The target is a bacterial DUF2007 domain-containing protein.

Target sequence: MSSSEKMVEVYRASGEMQARVIQGLLESYGIPCLLKSDAASSVHAFTVDGMGEVRVMVWESMLDEAEKLIQGKDNG

Starting antibody Fv, numbered sequentially along each chain: VH: QVQLQESGAEVMKPGASVKISCKATGYDLSYYLTEWVKQRPGHGLEWIGEILPYLDYIYYNEKFKGKATFTADTSSNTAYMQLSSLTSEDSAVYYCARTDPYTSYWGQGTTLTVSS VL: DIELTQSPATLSVTPGDSVSLSCRASQSVSTVLHWYQQKSHESPRLLIKYANQLMSGIPSRFSGSGSGTDFTLSINSVETEDFGMYFCQQGSKLPRTFGGGTKLEIK

This is the structural model for those sequences.
């Protein structure tokens, strides 16, 4: 039996700080998330200013709820 | 070392507005949820809503839409809640709180009395 | 909104008794259920986060259990400083909601 649910990207943060703040928001609502950076294929990218993108990943079944939170909605 | 300090008690007339402050020390309030909670005597706790300044995220409990307005001033590290069109039903203690996955800090509470 | 029903409303005990406080949710909140203590004239104090995670500085006589819709706060051998109000809060769904509370009082 495979009980493994697929994790999918809900957001691409521009850096680690934004990713961590989004993670804190999602986790406060019990939405587990994983932060992924694609640094493995870009070793020479370390000679470029700035941080690479950080992908915020959630379980597919929680994607809709996570998106609603992250869109920064003002519910008015 | 983390503290939330709320503004002092207020006595207001019906129809007025009031702005309650919540000054954070020991951390940068921009990066954390700040929540607002109402407690009336003989009643439980009511969640008013929350703000996360770094993400421009604000959520109001539907019960308090049009009543409460949240803002934050990151230069003074202070969150604010304005309550408008005050009635006797708004008389309560109001708390601000910082919520994380792993910690919770609460202000000391602001008592609001609305009397005719 | 998710309604949290706490029972009993009042629990009268003698110091040294062990007690359990119930919180039932109208819908599943998974494990996103927190327990607070509030003494007279004080701010709420977080005891337990995510159903069963005891917060630093909280005595080990407090414990939490449950998931989904049924949750329990247990106090093993109640001490005099434990009297006051106890609230559960869910953070799984918007809006976050609190239970109505259980008053723990001296018999």
């Amino acid at each position: 039996m495979s009980s493994s649910e697929k994790m999918v990207e809900v957001y691409r943060a521009s850096g680690e700080m934004q990713a961590r703040v989004i993670q804190g928001l999602l986790e406060s609502y019990g939405i587990p998330c994983l932060l992924k950076s694609d640094a493995a294929s870009s070793v020479h990218a370390f000679t470029v200013d700035g941080m690479g993108e950080v992908r915020v990943m959630v379980w597919e079944s929680m994607l809709d709820e996570a998106e609603k939170l992250i869109q920064g909605k003002d519910n008015g | 070392q983390v503290q939330l300090q709320e503004s002092g008690a207020e006595v207001m007339k019906p129809g007025a507005s009031v702005k309650i402050s919540c000054k954070a020390t020991g951390y940068d309030l921009s990066y954390y949820l700040t929540e607002w909670v109402k407690q009336r005597p003989g009643h439980g706790l009511e969640w008013i809503g929350e703000i996360l300044p770094y993400l421009d995220y604000i959520y109001y409990n539907e019960k308090f839409k049009g009543k409460a307005t949240f803002t934050a001033d990151t230069s003074s590290n202070t969150a604010y809640m304005q309550l408008s069109s005050l009635t006797s039903e708004d008389s309560a203690v109001y708390y601000c709180a910082r919520t994380d996955p792993y910690t919770s800090y609460w202000g000391q509470g602001t008592t609001l009395t609305v009397s005719s | 909104d998710i309604e949290l029903t706490q029972s009993p409303a009042t629990l009268s005990v003698t110091p040294g008794d062990s007690v359990s406080l119930s919180c039932r949710a109208s819908q599943s909140v998974s494990t996103v259920l927190h327990w607070y203590q509030q003494k007279s004239h004080e701010s709420p104090r977080l005891l337990i986060k995510y159903a069963n995670q005891l917060m630093s500085g909280i005595p080990s006589r407090f414990s939490g259990s449950g998931s989904g819709t049924d949750f329990t706060l247990s106090i093993n051998s109640v001490e005099t400083e434990d009297f006051g109000m106890y609230f559960c809060q869910q953070g799984s769904k918007l809006p976050r909601t609190f239970g109505g509370g259980t008053k723990l009082e001296i018999k």

All structures and binding outcomes here are computed predictions, with no experimental measurement behind them.

The first variant changes S to R at light position 92, in CDR-L3, where the serine only grazes target Y29 and E65. Computed against the starting design, the outcome is positive for binding. The arginine forms a salt bridge with E65 and a hydrogen bond to the backbone of Y29, while heavy P101 loses contact with target E27. A long, positively charged side chain probably helps by reaching an acidic group that serine is too short to engage. This variant becomes the reference, the best design so far, on which further substitutions are made.

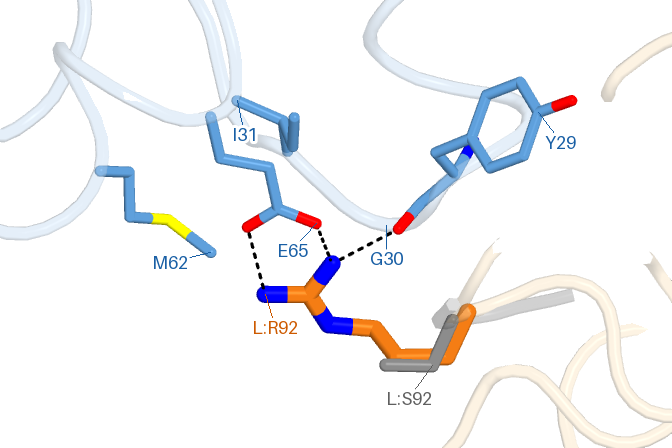
S to R at light position 92 near target Y29, M62 and E65, with the old side chain gray, the new one orange and target residues blue. Each close-up shows one of several predicted models, with close polar atoms joined by dashes; some don't hold up in repeat predictions, and the text doesn't count them.

Next is R to W at light position 96, also in CDR-L3. The arginine hydrogen-bonds to the backbone and side chain of target S28 and to Y29, which it also lies against. The variant is predicted to be strongly affinity-reducing. The tryptophan cannot be placed reliably, so its contacts are unknown. A rigid, uncharged ring system is presumably a poor replacement for a flexible hydrogen-bond donor. The reference keeps light R96.

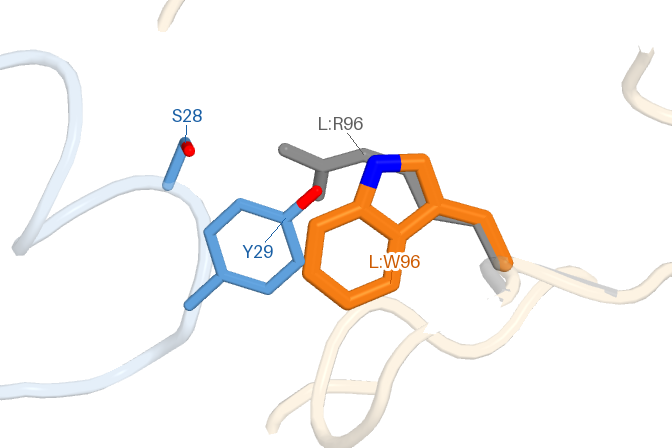
R to W at light position 96, overlaid on the reference pose, with target S28 and Y29.

In CDR-H2, the substitution is L to Y at heavy position 55, where the leucine rests against the helical target residues V21 and I22. Once it is made, the binder is expected to grip the target far more loosely than the reference does. The modelled pose is too uncertain to assign new contacts. One possibility is that this nonpolar patch suits a compact aliphatic side chain and has no room for a larger ring with a hydroxyl. Heavy L55 stays.

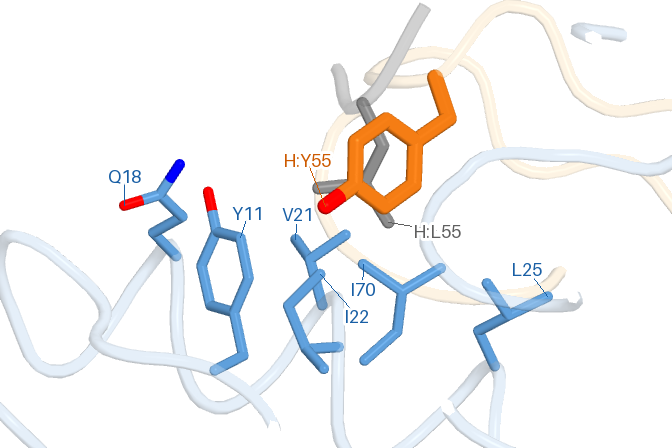
L to Y at heavy position 55, with target Q18, V21, I22 and L25.

Further along that loop comes Y to R at heavy position 57, replacing a tyrosine that contacts target L25. This variant's predicted binding outperforms the reference. The arginine keeps the L25 contact, lies against target G72, and hydrogen-bonds to target Y29 and the backbone of L69. Heavy L52 also gains contact with L25. Arginine likely suits the site because its aliphatic stem can cover the leucine while its tip reaches polar groups beyond. The variant becomes the reference, carrying light R92 and heavy R57.

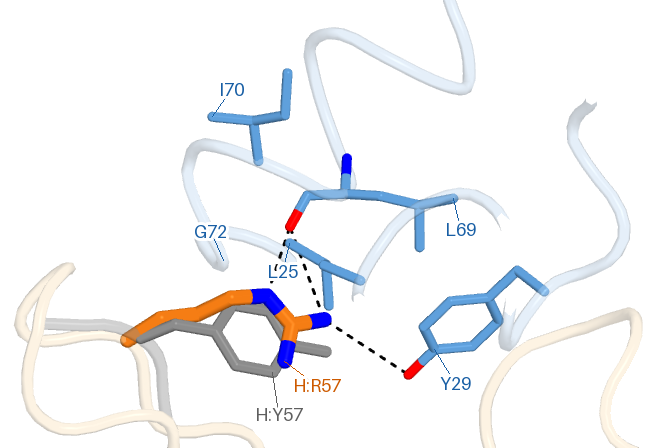
Y to R at heavy position 57, with target L25, Y29, L69 and G72.

Another variant has R to I at light position 96, replacing the arginine that hydrogen-bonds to target S28 and Y29. The short version: likely much worse binding. Isoleucine still touches Y29 but makes none of those hydrogen bonds, and light K93 loses a salt bridge with target E65. This suggests that nonpolar contact alone is not enough at this end of the target helix. The substitution is dropped.

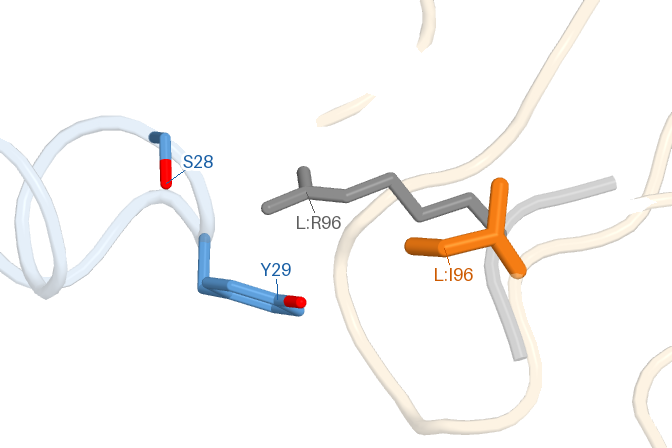
R to I at light position 96, with target S28 and Y29.

Back in CDR-H2, the substitution is Y to E at heavy position 54, where the ring lies against target Q18 and V21. Introduced into the reference, it produces a predicted gain in binding. The glutamate touches only V21 and makes no salt bridge. Elsewhere, light R92, K93 and L94 gain hydrogen bonds with target N75, in the C-terminal tail, each involving backbone atoms. The local contacts do not explain the gain, though removing the ring may let the Fv settle differently. Heavy E54 joins light R92 and heavy R57 in the new reference.

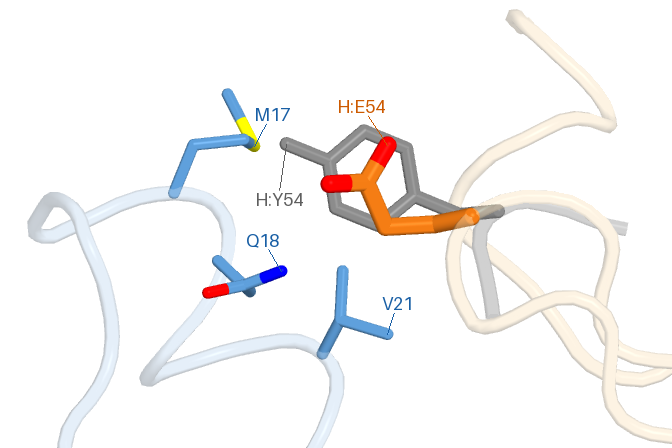
Y to E at heavy position 54, with target M17, Q18 and V21.

The next variant changes R to L at light position 92. The arginine pairs with target E65, hydrogen-bonds to the backbone of target Y29, and bonds through its own backbone to target N75. Computed against the reference, the outcome is negative for binding. Leucine retains only the N75 bond, and heavy R57 loses its hydrogen bond to Y29. Since both serine and leucine fare worse than arginine, the charged, hydrogen-bonding tip is probably what counts here. Light R92 is kept.

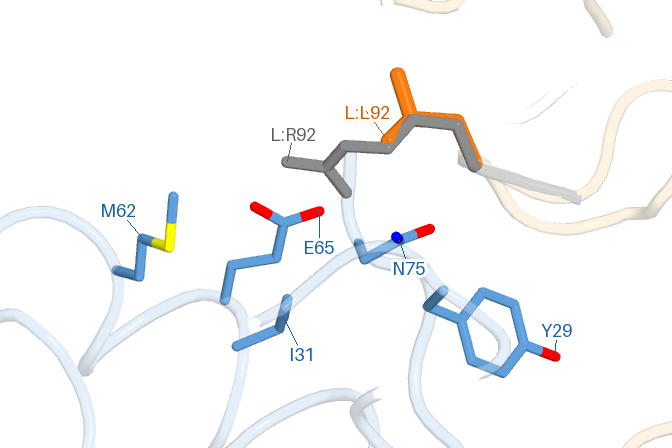
R to L at light position 92, with target Y29, E65 and N75.

Beside it, G to M at light position 91 adds a side chain where glycine makes only marginal contact with target S28 and Y29. The predicted classification is affinity-neutral. Methionine settles against both residues, heavy E50 gains nonpolar contact with Y29, and heavy P101 shifts from target G24 toward S28. However, heavy R57 loses its hydrogen bond to Y29, and light R96 loses the one to the S28 backbone. The gains and losses may cancel. The reference is unchanged.

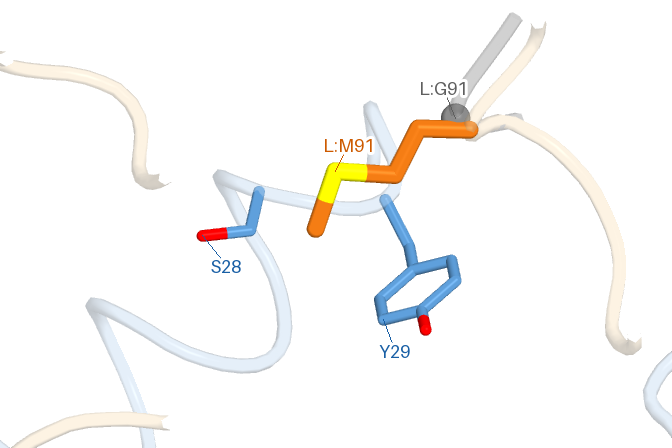
G to M at light position 91, with target S28 and Y29.

With E to I at heavy position 54, a branched nonpolar residue replaces the glutamate that touches target V21. Once this is made, the binder is expected to grip the target about as tightly as the reference does. Isoleucine also touches V21 and nothing more. The negative charge therefore seems unnecessary, and the earlier gain may owe more to removing tyrosine than to adding glutamate. Heavy E54 stays.

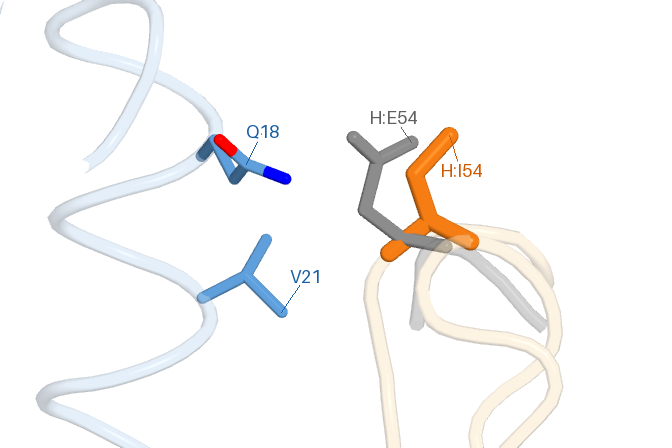
E to I at heavy position 54, with target Q18 and V21.

In CDR-L2, the substitution is Y to R at light position 50, where the tyrosine hydrogen-bonds to the backbone of target E27. This variant's predicted binding parallels the reference. Arginine makes the same backbone bond, heavy P101 gains contact with target S28, and heavy R57 loses its bond to target Y29. No salt bridge forms with E27, which may be why the added charge brings no benefit. Light Y50 is retained.

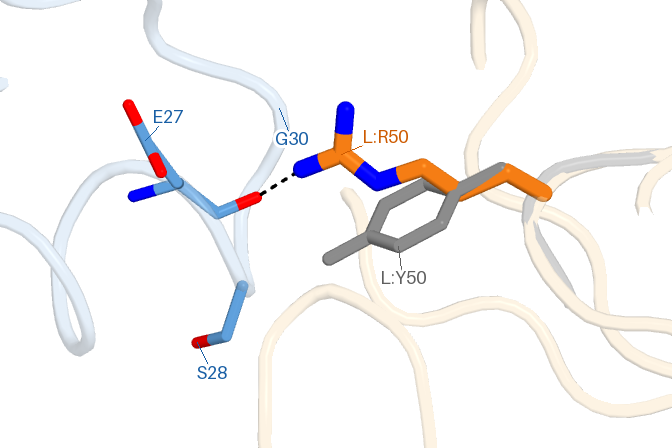
Y to R at light position 50, with target E27, S28 and G30.

In CDR-L3, L to M at light position 94 replaces a leucine that lies against target Y29, L69 and D74 and bonds through its backbone to N75. In short, a change in binding is unlikely. Methionine preserves all of this and also reaches target K73. Heavy E50 gains nonpolar contact with Y29, while heavy R57 loses its hydrogen bond to it. The two nonpolar side chains appear to fill the site similarly, and a backbone bond does not need a particular side chain. The reference keeps light L94.

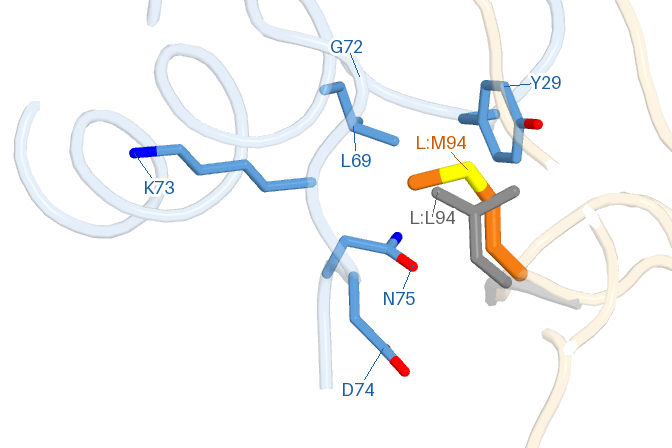
L to M at light position 94, with target Y29, L69, K73, D74 and N75.

The next substitution is P to S at heavy position 101, in CDR-H3, where the proline sits against target G24 and E27. Introduced into the reference, it produces no net change in predicted binding. Serine leaves G24 and only brushes E27. The proline's contacts, and the rigidity it gives the loop, apparently contribute little. The substitution is not carried forward.

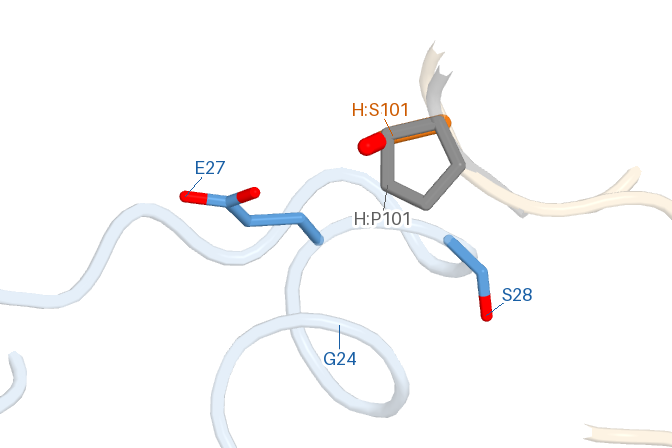
P to S at heavy position 101, with target G24, E27 and S28.

Another variant changes E to M at heavy position 54, again replacing the glutamate next to target V21. Computed against the reference, the outcome is flat for binding. Methionine spreads along the helix, touching target M17, Q18 and V21. Covering more of this surface brings no evident reward, perhaps because the position lies at the rim of the interface. The reference remains as it is.

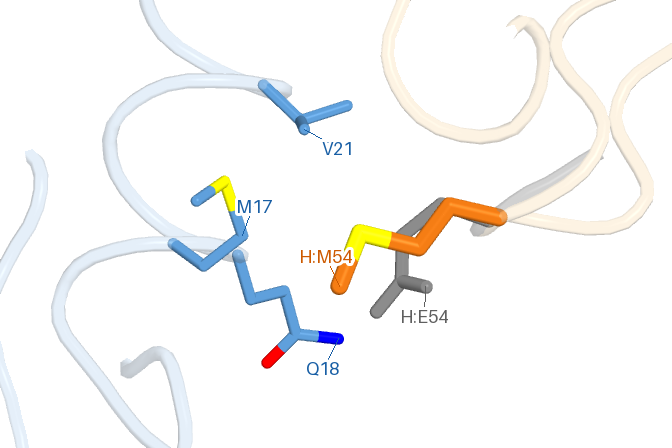
E to M at heavy position 54, with target M17, Q18 and V21.

The substitution Y to F at light position 50 removes the hydroxyl that bonds to the backbone of target E27. The variant is predicted to be affinity-neutral. Phenylalanine only skims target E27 and S28. Heavy R57 also loses its bond to target Y29, and light R96 its bond to the S28 backbone. With tyrosine, arginine and phenylalanine all comparable, the E27 hydrogen bond looks dispensable. Light Y50 stays.

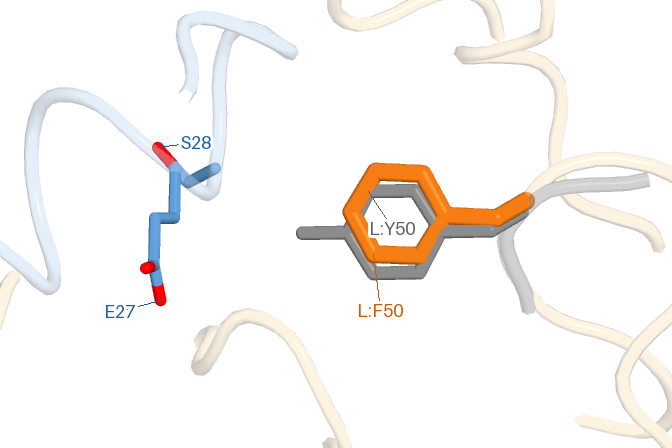
Y to F at light position 50, with target E27 and S28.

In CDR-H2, Y to S at heavy position 59 shortens a side chain that makes only glancing contact with target G72, K73 and D74. With this substitution, the binder is expected to hold the target about as tightly as the reference does. Serine sits against G72 and hydrogen-bonds to its backbone, while heavy R57 loses its bond to target Y29. A new bond to a probably flexible tail may be worth little. Heavy Y59 is kept.

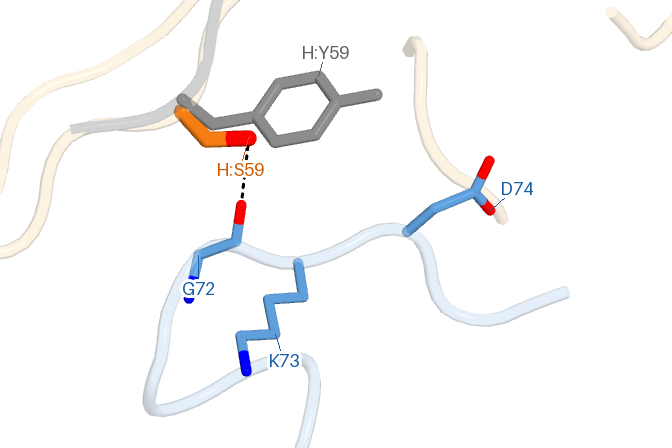
Y to S at heavy position 59, with target G72, K73 and D74.

Next is E to L at heavy position 54, where the glutamate's only contact is target V21. This variant's predicted binding is on a par with the reference. Leucine touches target Q18 and V21, and light R92 loses its bond to the backbone of target Y29. Glutamate, isoleucine, methionine and leucine all behave alike here, which suggests a tolerant position where the tyrosine was a liability. Heavy E54 remains.

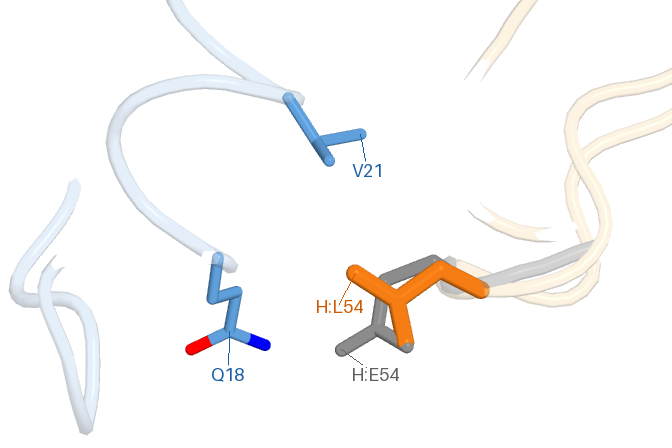
E to L at heavy position 54, with target Q18 and V21.

The substitution R to Y at light position 96 puts an aromatic ring and hydroxyl in place of the arginine bonded to target S28 and Y29. The short version is that binding is likely far worse. Tyrosine lies against Y29 but makes no hydrogen bond to either residue, and light R92 loses its bond to the Y29 backbone. Together with the tryptophan and isoleucine variants, this points to a need for arginine's reach and its ability to donate several hydrogen bonds. The reference stands.

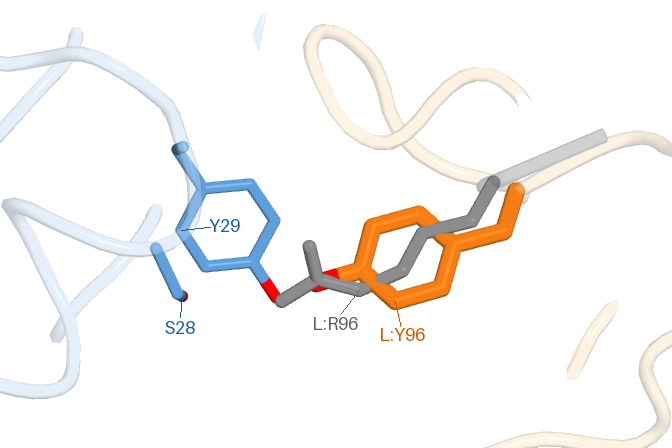
R to Y at light position 96, with target S28 and Y29.

The best design overall carries S to R at light position 92, Y to R at heavy position 57 and Y to E at heavy position 54. Its predicted binding is far better than that of the starting design, and its interface is modelled with confidence.

Final sequence: VH: QVQLQESGAEVMKPGASVKISCKATGYDLSYYLTEWVKQRPGHGLEWIGEILPELDRIYYNEKFKGKATFTADTSSNTAYMQLSSLTSEDSAVYYCARTDPYTSYWGQGTTLTVSS VL: DIELTQSPATLSVTPGDSVSLSCRASQSVSTVLHWYQQKSHESPRLLIKYANQLMSGIPSRFSGSGSGTDFTLSINSVETEDFGMYFCQQGRKLPRTFGGGTKLEIK

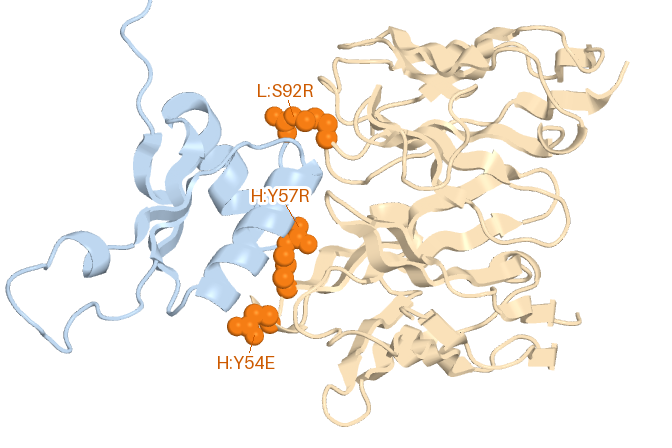
The final complex, with the target pale blue, the binder pale orange and the side chains that differ from the start as orange spheres.

The predictions favor a binder that surrounds target S28 and Y29 with long hydrogen-bond donors. Light R96 appears central, engaging both residues. Light R92 adds a salt bridge with target E65, and heavy R57 covers target L25 while reaching the backbone of L69. Individual bonds can be spared: the one from heavy R57 to Y29 disappears in several variants at no predicted cost. Heavy E50 and light V32 and L94 complete the surroundings of Y29, and CDR-L3 also bonds to target N75.

Along the target helix at V21, I22 and L25, the predictions favor compact nonpolar contact, with leucine at heavy position 55 alongside the untested heavy L33 and L52. Heavy position 54 accepts an acidic or nonaromatic hydrophobic residue. Light positions 50, 91 and 94 and heavy positions 59 and 101 tolerate the substitutions tried, without predicted gain. The choices to avoid are tyrosine at heavy positions 54, 55 and 57, serine or leucine at light position 92, and aromatic or aliphatic replacements for light R96.